How does a small protein grip a surface where arginines and other polar groups surround a few exposed hydrophobic side chains? This site on a DUF4304 domain-containing protein from Stenotrophomonas poses that problem to an 89-residue minibinder.

Target sequence: MKSSTVFSKCARKTGFAGTTTTRYRLLDDALLVVNHQRASESRGFYVNAGLYFPELLEHPLAPDDLETAFRYRSSIPTPHVDWRIEETPGLRRAFIQQDLEDLLQAGNRDGLKGLLLDALADVAGFAATHGNRESVRRLNRDGRFRAIIRREV

Starting binder: MSLDGLFAGLSAEEQFRRLKRLLVKYIEKDYEVALDNPQFVDNVEDAAQHYVDYDEGRITEEELDDFREDLGGNAEFVEAEDAIEEDFA

The two are predicted to dock like this:
């Protein structure tokens, strides 16, 4: 079972566009990106989430530019906010690395799909509400959101 | 386009530690991050280890490039590596 294939299908089903392991949703105040990253020393994987704020870009990412950037992994700007999906506030259930490894070891595709669908829906819900600079800064400052955050945010 | 000058005379372990410190320094210039953030720690260590492995001949250039593509969602780590190479080339 390839976790990247399961990720990609689950991301499409939860409204993320693209055809690669890096997919996106365009929101009112930000671009939300999700990415499947192989773990270097295990059969596990990470899901990264990122926010891009249009007012911090030199020019907006047009739909054709998005398609090219994420389909071919070229010229992707660095994210303004970068976090692992398990750090998303309000997840309905924990996204634990050991559970992912156990599901992969067991070949449990349905369990993996369920976990990914829930997590991807929850990150989309978080970003729809809090995908703006004020919310991100407040949540991080309050210790409620652990992320790698560009200083101009 | 090589870190040979940066690594001259260093053991693999010393190269690893030095590259980790540089990655932290370069990313902290532009990003606010807790140094114990698991995502940050894991990616800094993985990036440094892959460069050392490549320099030691344990992985190929293709394998290094595949790793950098996997980091695509964490582009700040790839950009930091490129900046370090540019400054020390």

All structures and binding effects here are computed, so they are plausible guesses rather than measurements. Each trial makes one or more swaps in the baseline, the best binder so far.

## Trial 1: positions 37 and 70

Binder Asn37 rests against target Arg146, and binder Asp70 forms a salt bridge with target Arg38. What does p.Asn37Phe + p.Asp70Trp do?

Predicted affinity decreases sharply, and no reliable binding mode emerges. Either bulky ring could be responsible.

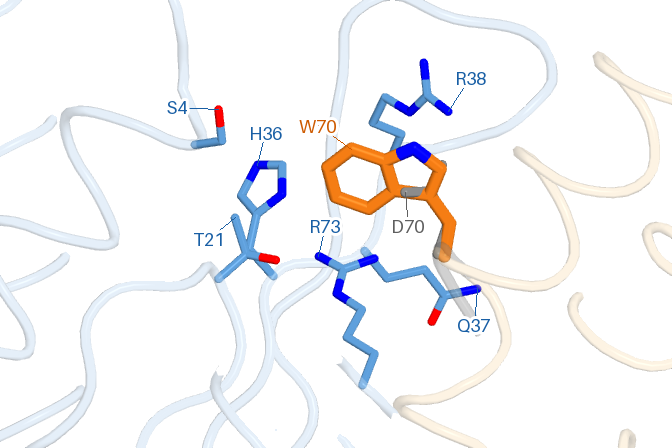
The p.Asp70Trp swap is overlaid on the baseline pose near target Gln37 and Arg38, with the old side chain gray, the new orange and target residues blue. Only one of the repeated predictions is pictured each time, with dashes for its possible hydrogen bonds; only those that persist from model to model count as bonds in the text.

## Trial 2: position 37

What if p.Asn37Ile alone changes the residue beside target Arg146?

The variant ranks far lower and cannot be placed with confidence. This loop may need asparagine's polarity or its tolerance of unusual backbone angles.

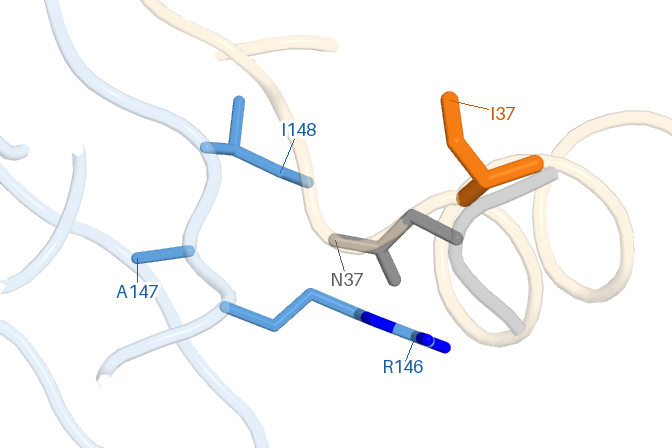
Here p.Asn37Ile is overlaid on the baseline pose beside target Arg146, Ala147 and Ile148.

## Trial 3: positions 32 and 77

Binder Glu32 pairs backbones with target Ile149, while binder Phe77 lies against target Ile148. How does p.Glu32Gln + p.Phe77Arg fare?

It scores far below the baseline, with no dependable pose. Putting a charge against isoleucine is a likely cause, though the swaps are not separated here.

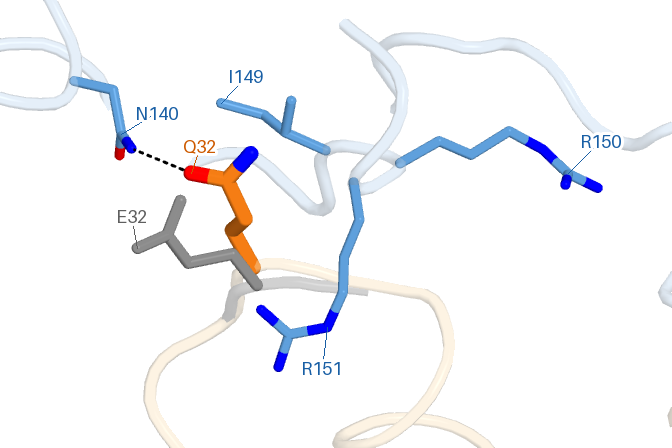
The p.Glu32Gln swap appears with target Asn140, Ile149 and Arg151.

## Trial 4: positions 32, 50 and 70

Binder Glu32 and Asp70 hold target Ile149 and Arg38, respectively, and binder His50 grazes target Ser40. What follows from p.Glu32Gln + p.His50Tyr + p.Asp70Ser?

The combination is computed to be unfavorable. Binder Gln32 keeps the backbone pairing and adds contacts with target Asn140 and Arg151, while binder Tyr50 stays marginal. Serine gives up the salt bridge and binder Asn37 leaves target Arg146, losses that may outweigh the contacts gained here and elsewhere.

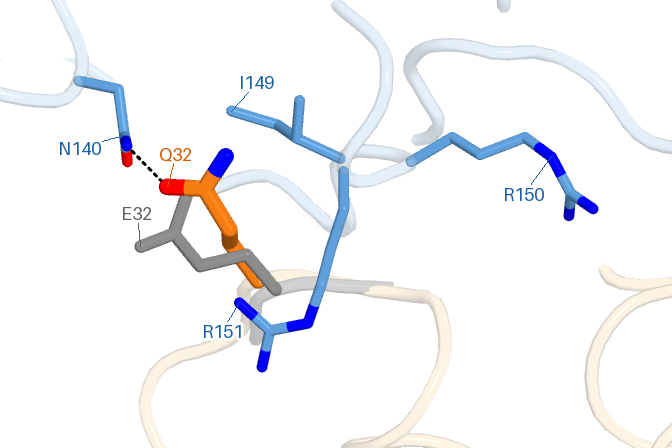
Target Asn140, Ile149 and Arg151 are drawn around p.Glu32Gln.

## Trial 5: positions 32, 37 and 70

What happens when p.Glu32Phe + p.Asn37Glu + p.Asp70His replaces the partners of target Ile149, Arg146 and Arg38?

The set is predicted to be strongly deleterious, leaving the pose uncertain. It resembles the earlier replacements of binder Asn37, although any of the swaps could contribute.

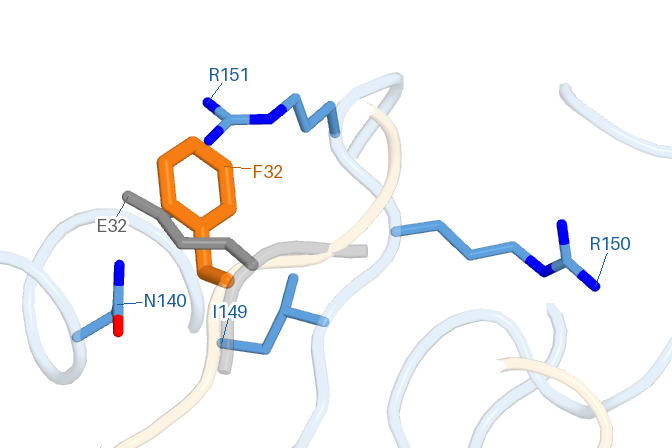
The p.Glu32Phe swap is shown near target Asn140, Ile149 and Arg151.

## Trial 6: positions 31, 74 and 75

Binder Tyr31 lies across target Ile148, Ile149 and Arg150 and hydrogen-bonds to the target's Pro79 backbone. Binder Asn74 bonds to target Gln37, and binder Ala75 touches target Thr78. Where does p.Tyr31Phe + p.Asn74Ser + p.Ala75Ser rank?

It ranks higher and becomes the baseline. Phenylalanine loses the hydroxyl bond but keeps the packing and reaches target Thr78. Binder Ser74 hydrogen-bonds to target Asn48 and Asp82, and binder Ser75 to target Thr78. Small hydroxyl groups seem to suit this polar patch, but no single swap can claim the gain.

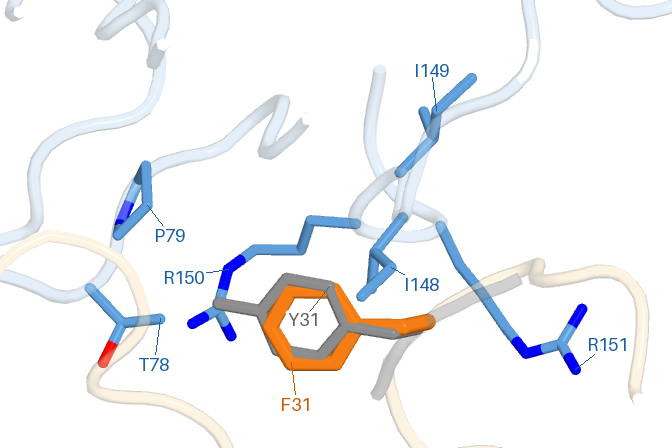
The p.Tyr31Phe swap sits among target Thr78, Pro79, Ile148 and Arg150.

## Trial 7: positions 70, 73 and 74

Binder Asp70 pairs with target Arg38, the binder's Gly73 backbone bonds to target Asn35, and binder Ser74 links target Asn48 and Asp82. What comes of p.Asp70Trp + p.Gly73Arg + p.Ser74Leu?

Predicted affinity decreases greatly, and no trustworthy pose remains. Crowding and the removal of polar partners are both plausible reasons.

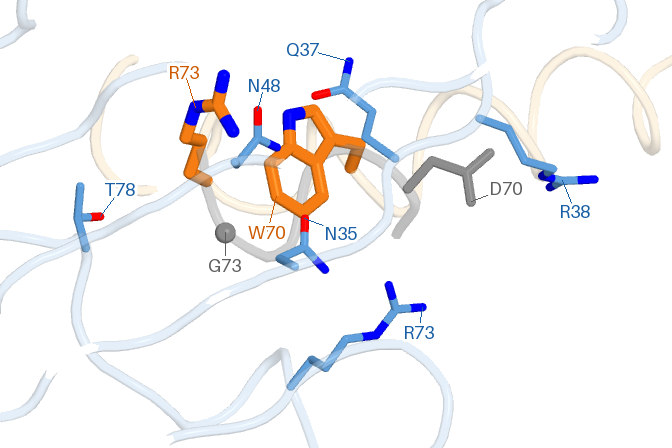
Here p.Asp70Trp + p.Gly73Arg is overlaid on the baseline pose near target Asn35, Arg38 and Asn48.

## Trial 8: position 28

Binder Glu28 hydrogen-bonds through its backbone to target Arg151. What does the charge reversal p.Glu28Lys bring?

It is predicted to be beneficial and is carried forward. The same backbone bond persists, so the contacts do not explain the gain.

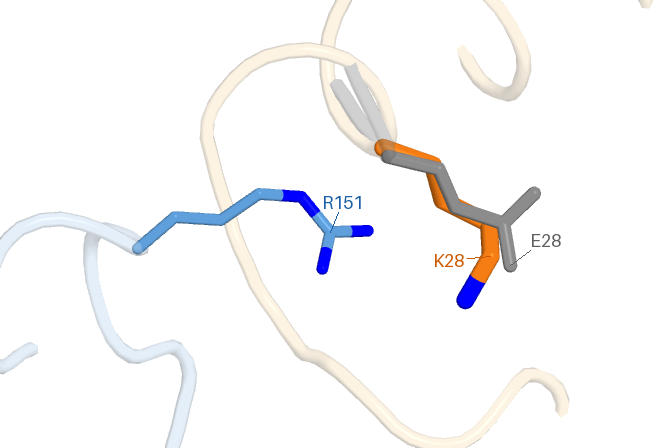
The p.Glu28Lys swap is drawn beside target Arg151.

## Trial 9: positions 73 and 74

In this baseline, binder Gly73 only brushes target Asn35, Pro79 and Asp82, while binder Ser74 bonds to target Asn48 and Asp82. How does p.Gly73Tyr + p.Ser74Asn compare?

It scores below the baseline. Tyrosine settles against target Asn35, Asn48 and Ile76, but the hydrogen bonds from binder positions 74 and 75 disappear. That loss probably costs more than the ring supplies.

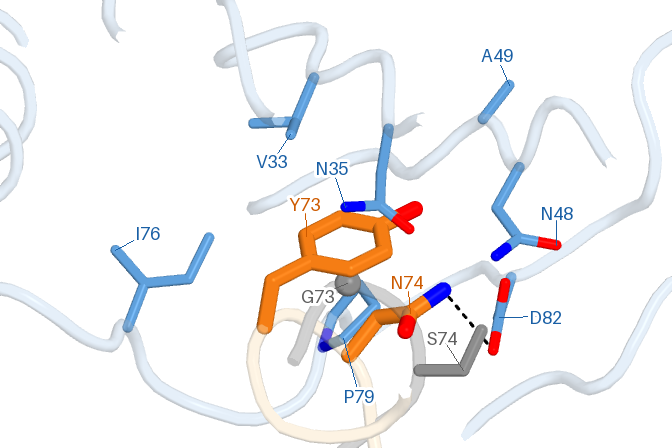
Target Asn35, Asn48, Ile76 and Asp82 surround p.Gly73Tyr + p.Ser74Asn.

## Trial 10: position 31

Binder Phe31 covers target Thr78, Ile148, Ile149 and Arg150. What is the effect of p.Phe31Glu?

It is computed to be highly unfavorable, with no convincing placement. Despite the nearby arginines, this spot appears to need a ring's broad nonpolar face, which both tyrosine and phenylalanine offer.

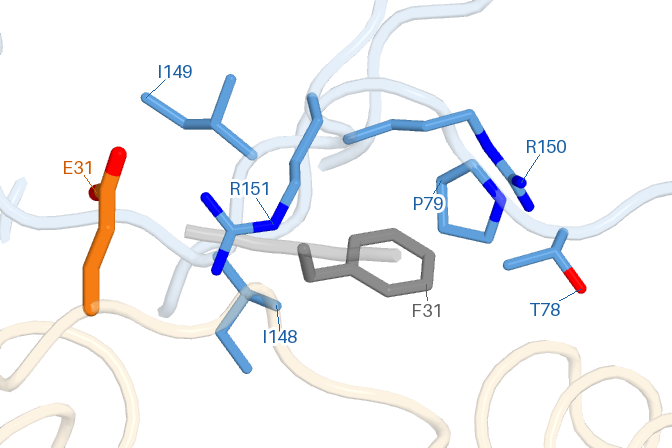
The p.Phe31Glu swap is overlaid on the baseline pose near target Ile148, Ile149 and Arg150.

## Trial 11: position 69

Binder Glu69 just reaches target Arg73. Does p.Glu69Gly change anything?

The swap is predicted to be roughly neutral, and the baseline stays. Glycine makes no lasting contact, suggesting that the original one contributes little.

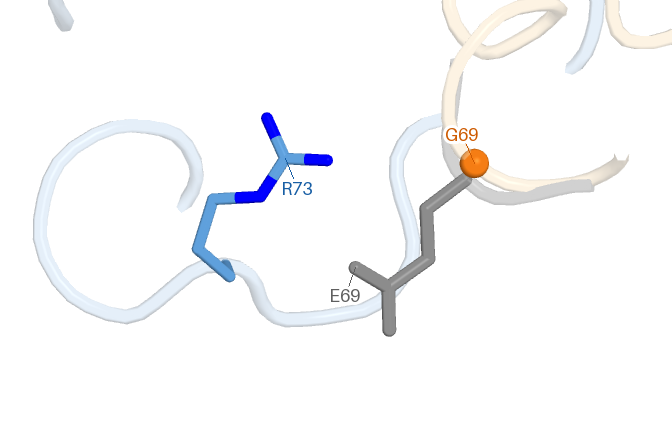
The p.Glu69Gly swap appears with target Arg73.

## Trial 12: positions 3 and 73

Binder Leu3 has no consistent target partner, and binder Gly73 skims target Asn35, Pro79 and Asp82. What about p.Leu3Met + p.Gly73Ile?

Predicted affinity increases, and both swaps are kept. Isoleucine nestles against target Val33, Asn35, Asn48 and Pro79, with a backbone bond to Asn35, though binder Glu76 loses its packing against target Asp82. Methionine finds no regular partner, so filling space at position 73 is the likelier explanation, albeit untested alone.

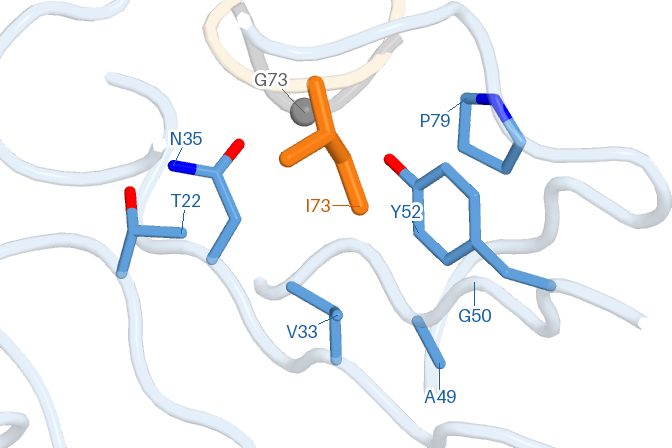
The p.Gly73Ile swap is shown with target Val33, Asn35 and Pro79.

## Trial 13: positions 36, 42 and 74

Binder Asp36 and Asp42 form salt bridges with target Arg146 and Arg84, respectively, and binder Ser74 bonds to target Asn48 and Asp82. Where does p.Asp36Glu + p.Asp42Asn + p.Ser74Asn land?

It ranks far lower, without a credible pose. Even conservative swaps can disturb charge pairing and hydrogen-bond geometry, but their separate shares are unknown.

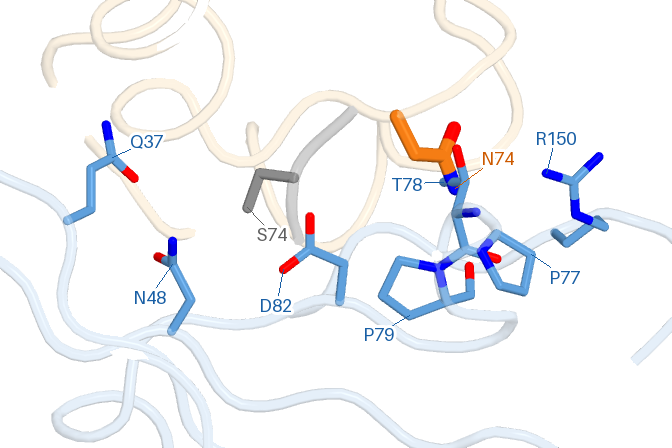
Here p.Ser74Asn is overlaid on the baseline pose near target Asn48, Thr78 and Asp82.

## Trial 14: positions 34, 67 and 70

Binder Ala34 lacks a stable contact, binder Phe67 grazes target Ser40, and binder Asp70 pairs with target Arg38. How does p.Ala34Ser + p.Phe67Tyr + p.Asp70Asn do?

It scores above the baseline and replaces it. Serine brushes target Arg146, and tyrosine has no persistent contact. Binder Asn70 lies against target Arg38 and bonds to its backbone, while binder Asp66 takes over the salt bridge. This fuller grip may explain the gain, although binder Glu76 also regains its packing against target Asp82.

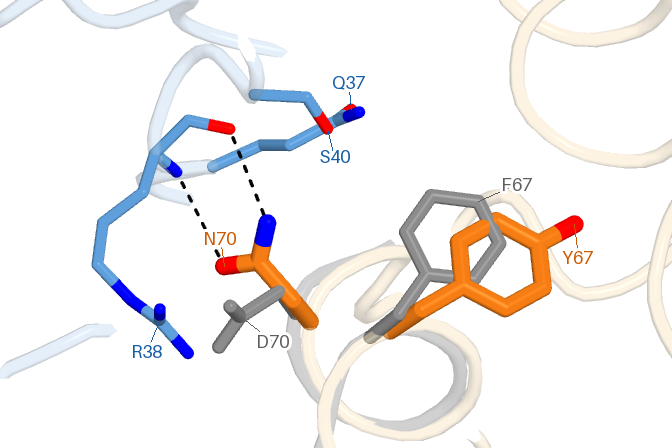
Target Gln37, Arg38 and Ser40 are drawn with p.Phe67Tyr + p.Asp70Asn.

## Trial 15: position 33

Binder Val33 leans on target Ile148. What results from p.Val33Asp?

Predicted affinity decreases steeply. Aspartate holds no contact, the pose shifts, binder Lys28 and Phe31 lose their backbone bonds to target Arg151, and the ring leaves target Thr78. The cost of burying a charge probably unsettles the whole segment.

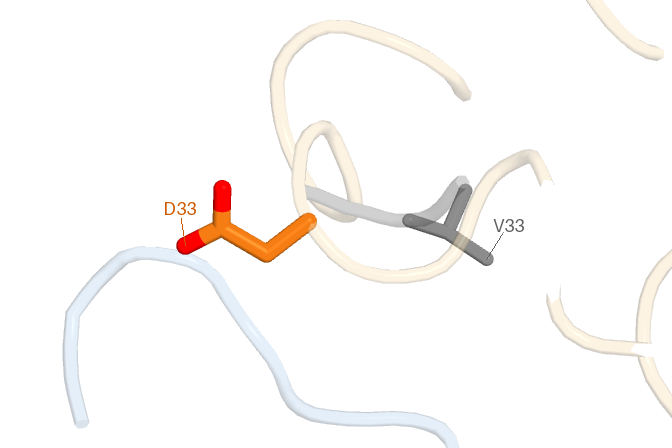
The p.Val33Asp swap is shown with the old binder overlaid on the new pose.

## What the target wants

The best design comes from trial 14 and ranks far higher than the start, with a confidently predicted interface. It carries p.Leu3Met + p.Glu28Lys + p.Tyr31Phe + p.Ala34Ser + p.Phe67Tyr + p.Asp70Asn + p.Gly73Ile + p.Asn74Ser + p.Ala75Ser.

Final binder: MSMDGLFAGLSAEEQFRRLKRLLVKYIKKDFEVSLDNPQFVDNVEDAAQHYVDYDEGRITEEELDDYRENLGISSEFVEAEDAIEEDFA

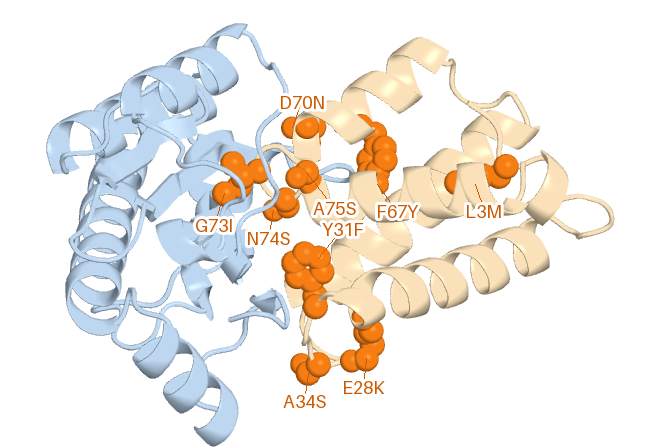
The final complex shows the target pale blue, the binder pale orange and the changed side chains as orange spheres.

The predictions favor a nonpolar cluster around target Ile148, built from binder Phe31, Val33, Phe40 and Phe77, beside backbone hydrogen bonds to target Ile149 and Arg151. Judging from combined swaps, they also favor a branched hydrophobic residue at binder position 73, small hydroxyl groups at 74 and 75, and an amide at 70 with an acid at 66 to hold target Arg38. Lysine outranks glutamate at binder position 28 for unclear reasons.

The predictions argue for keeping binder Asn37 and, less certainly, the salt bridge from binder Asp42 to target Arg84. They disfavor larger side chains at binder position 74, tested only alongside other swaps, and charges within the nonpolar cluster, however inviting the neighboring arginines look.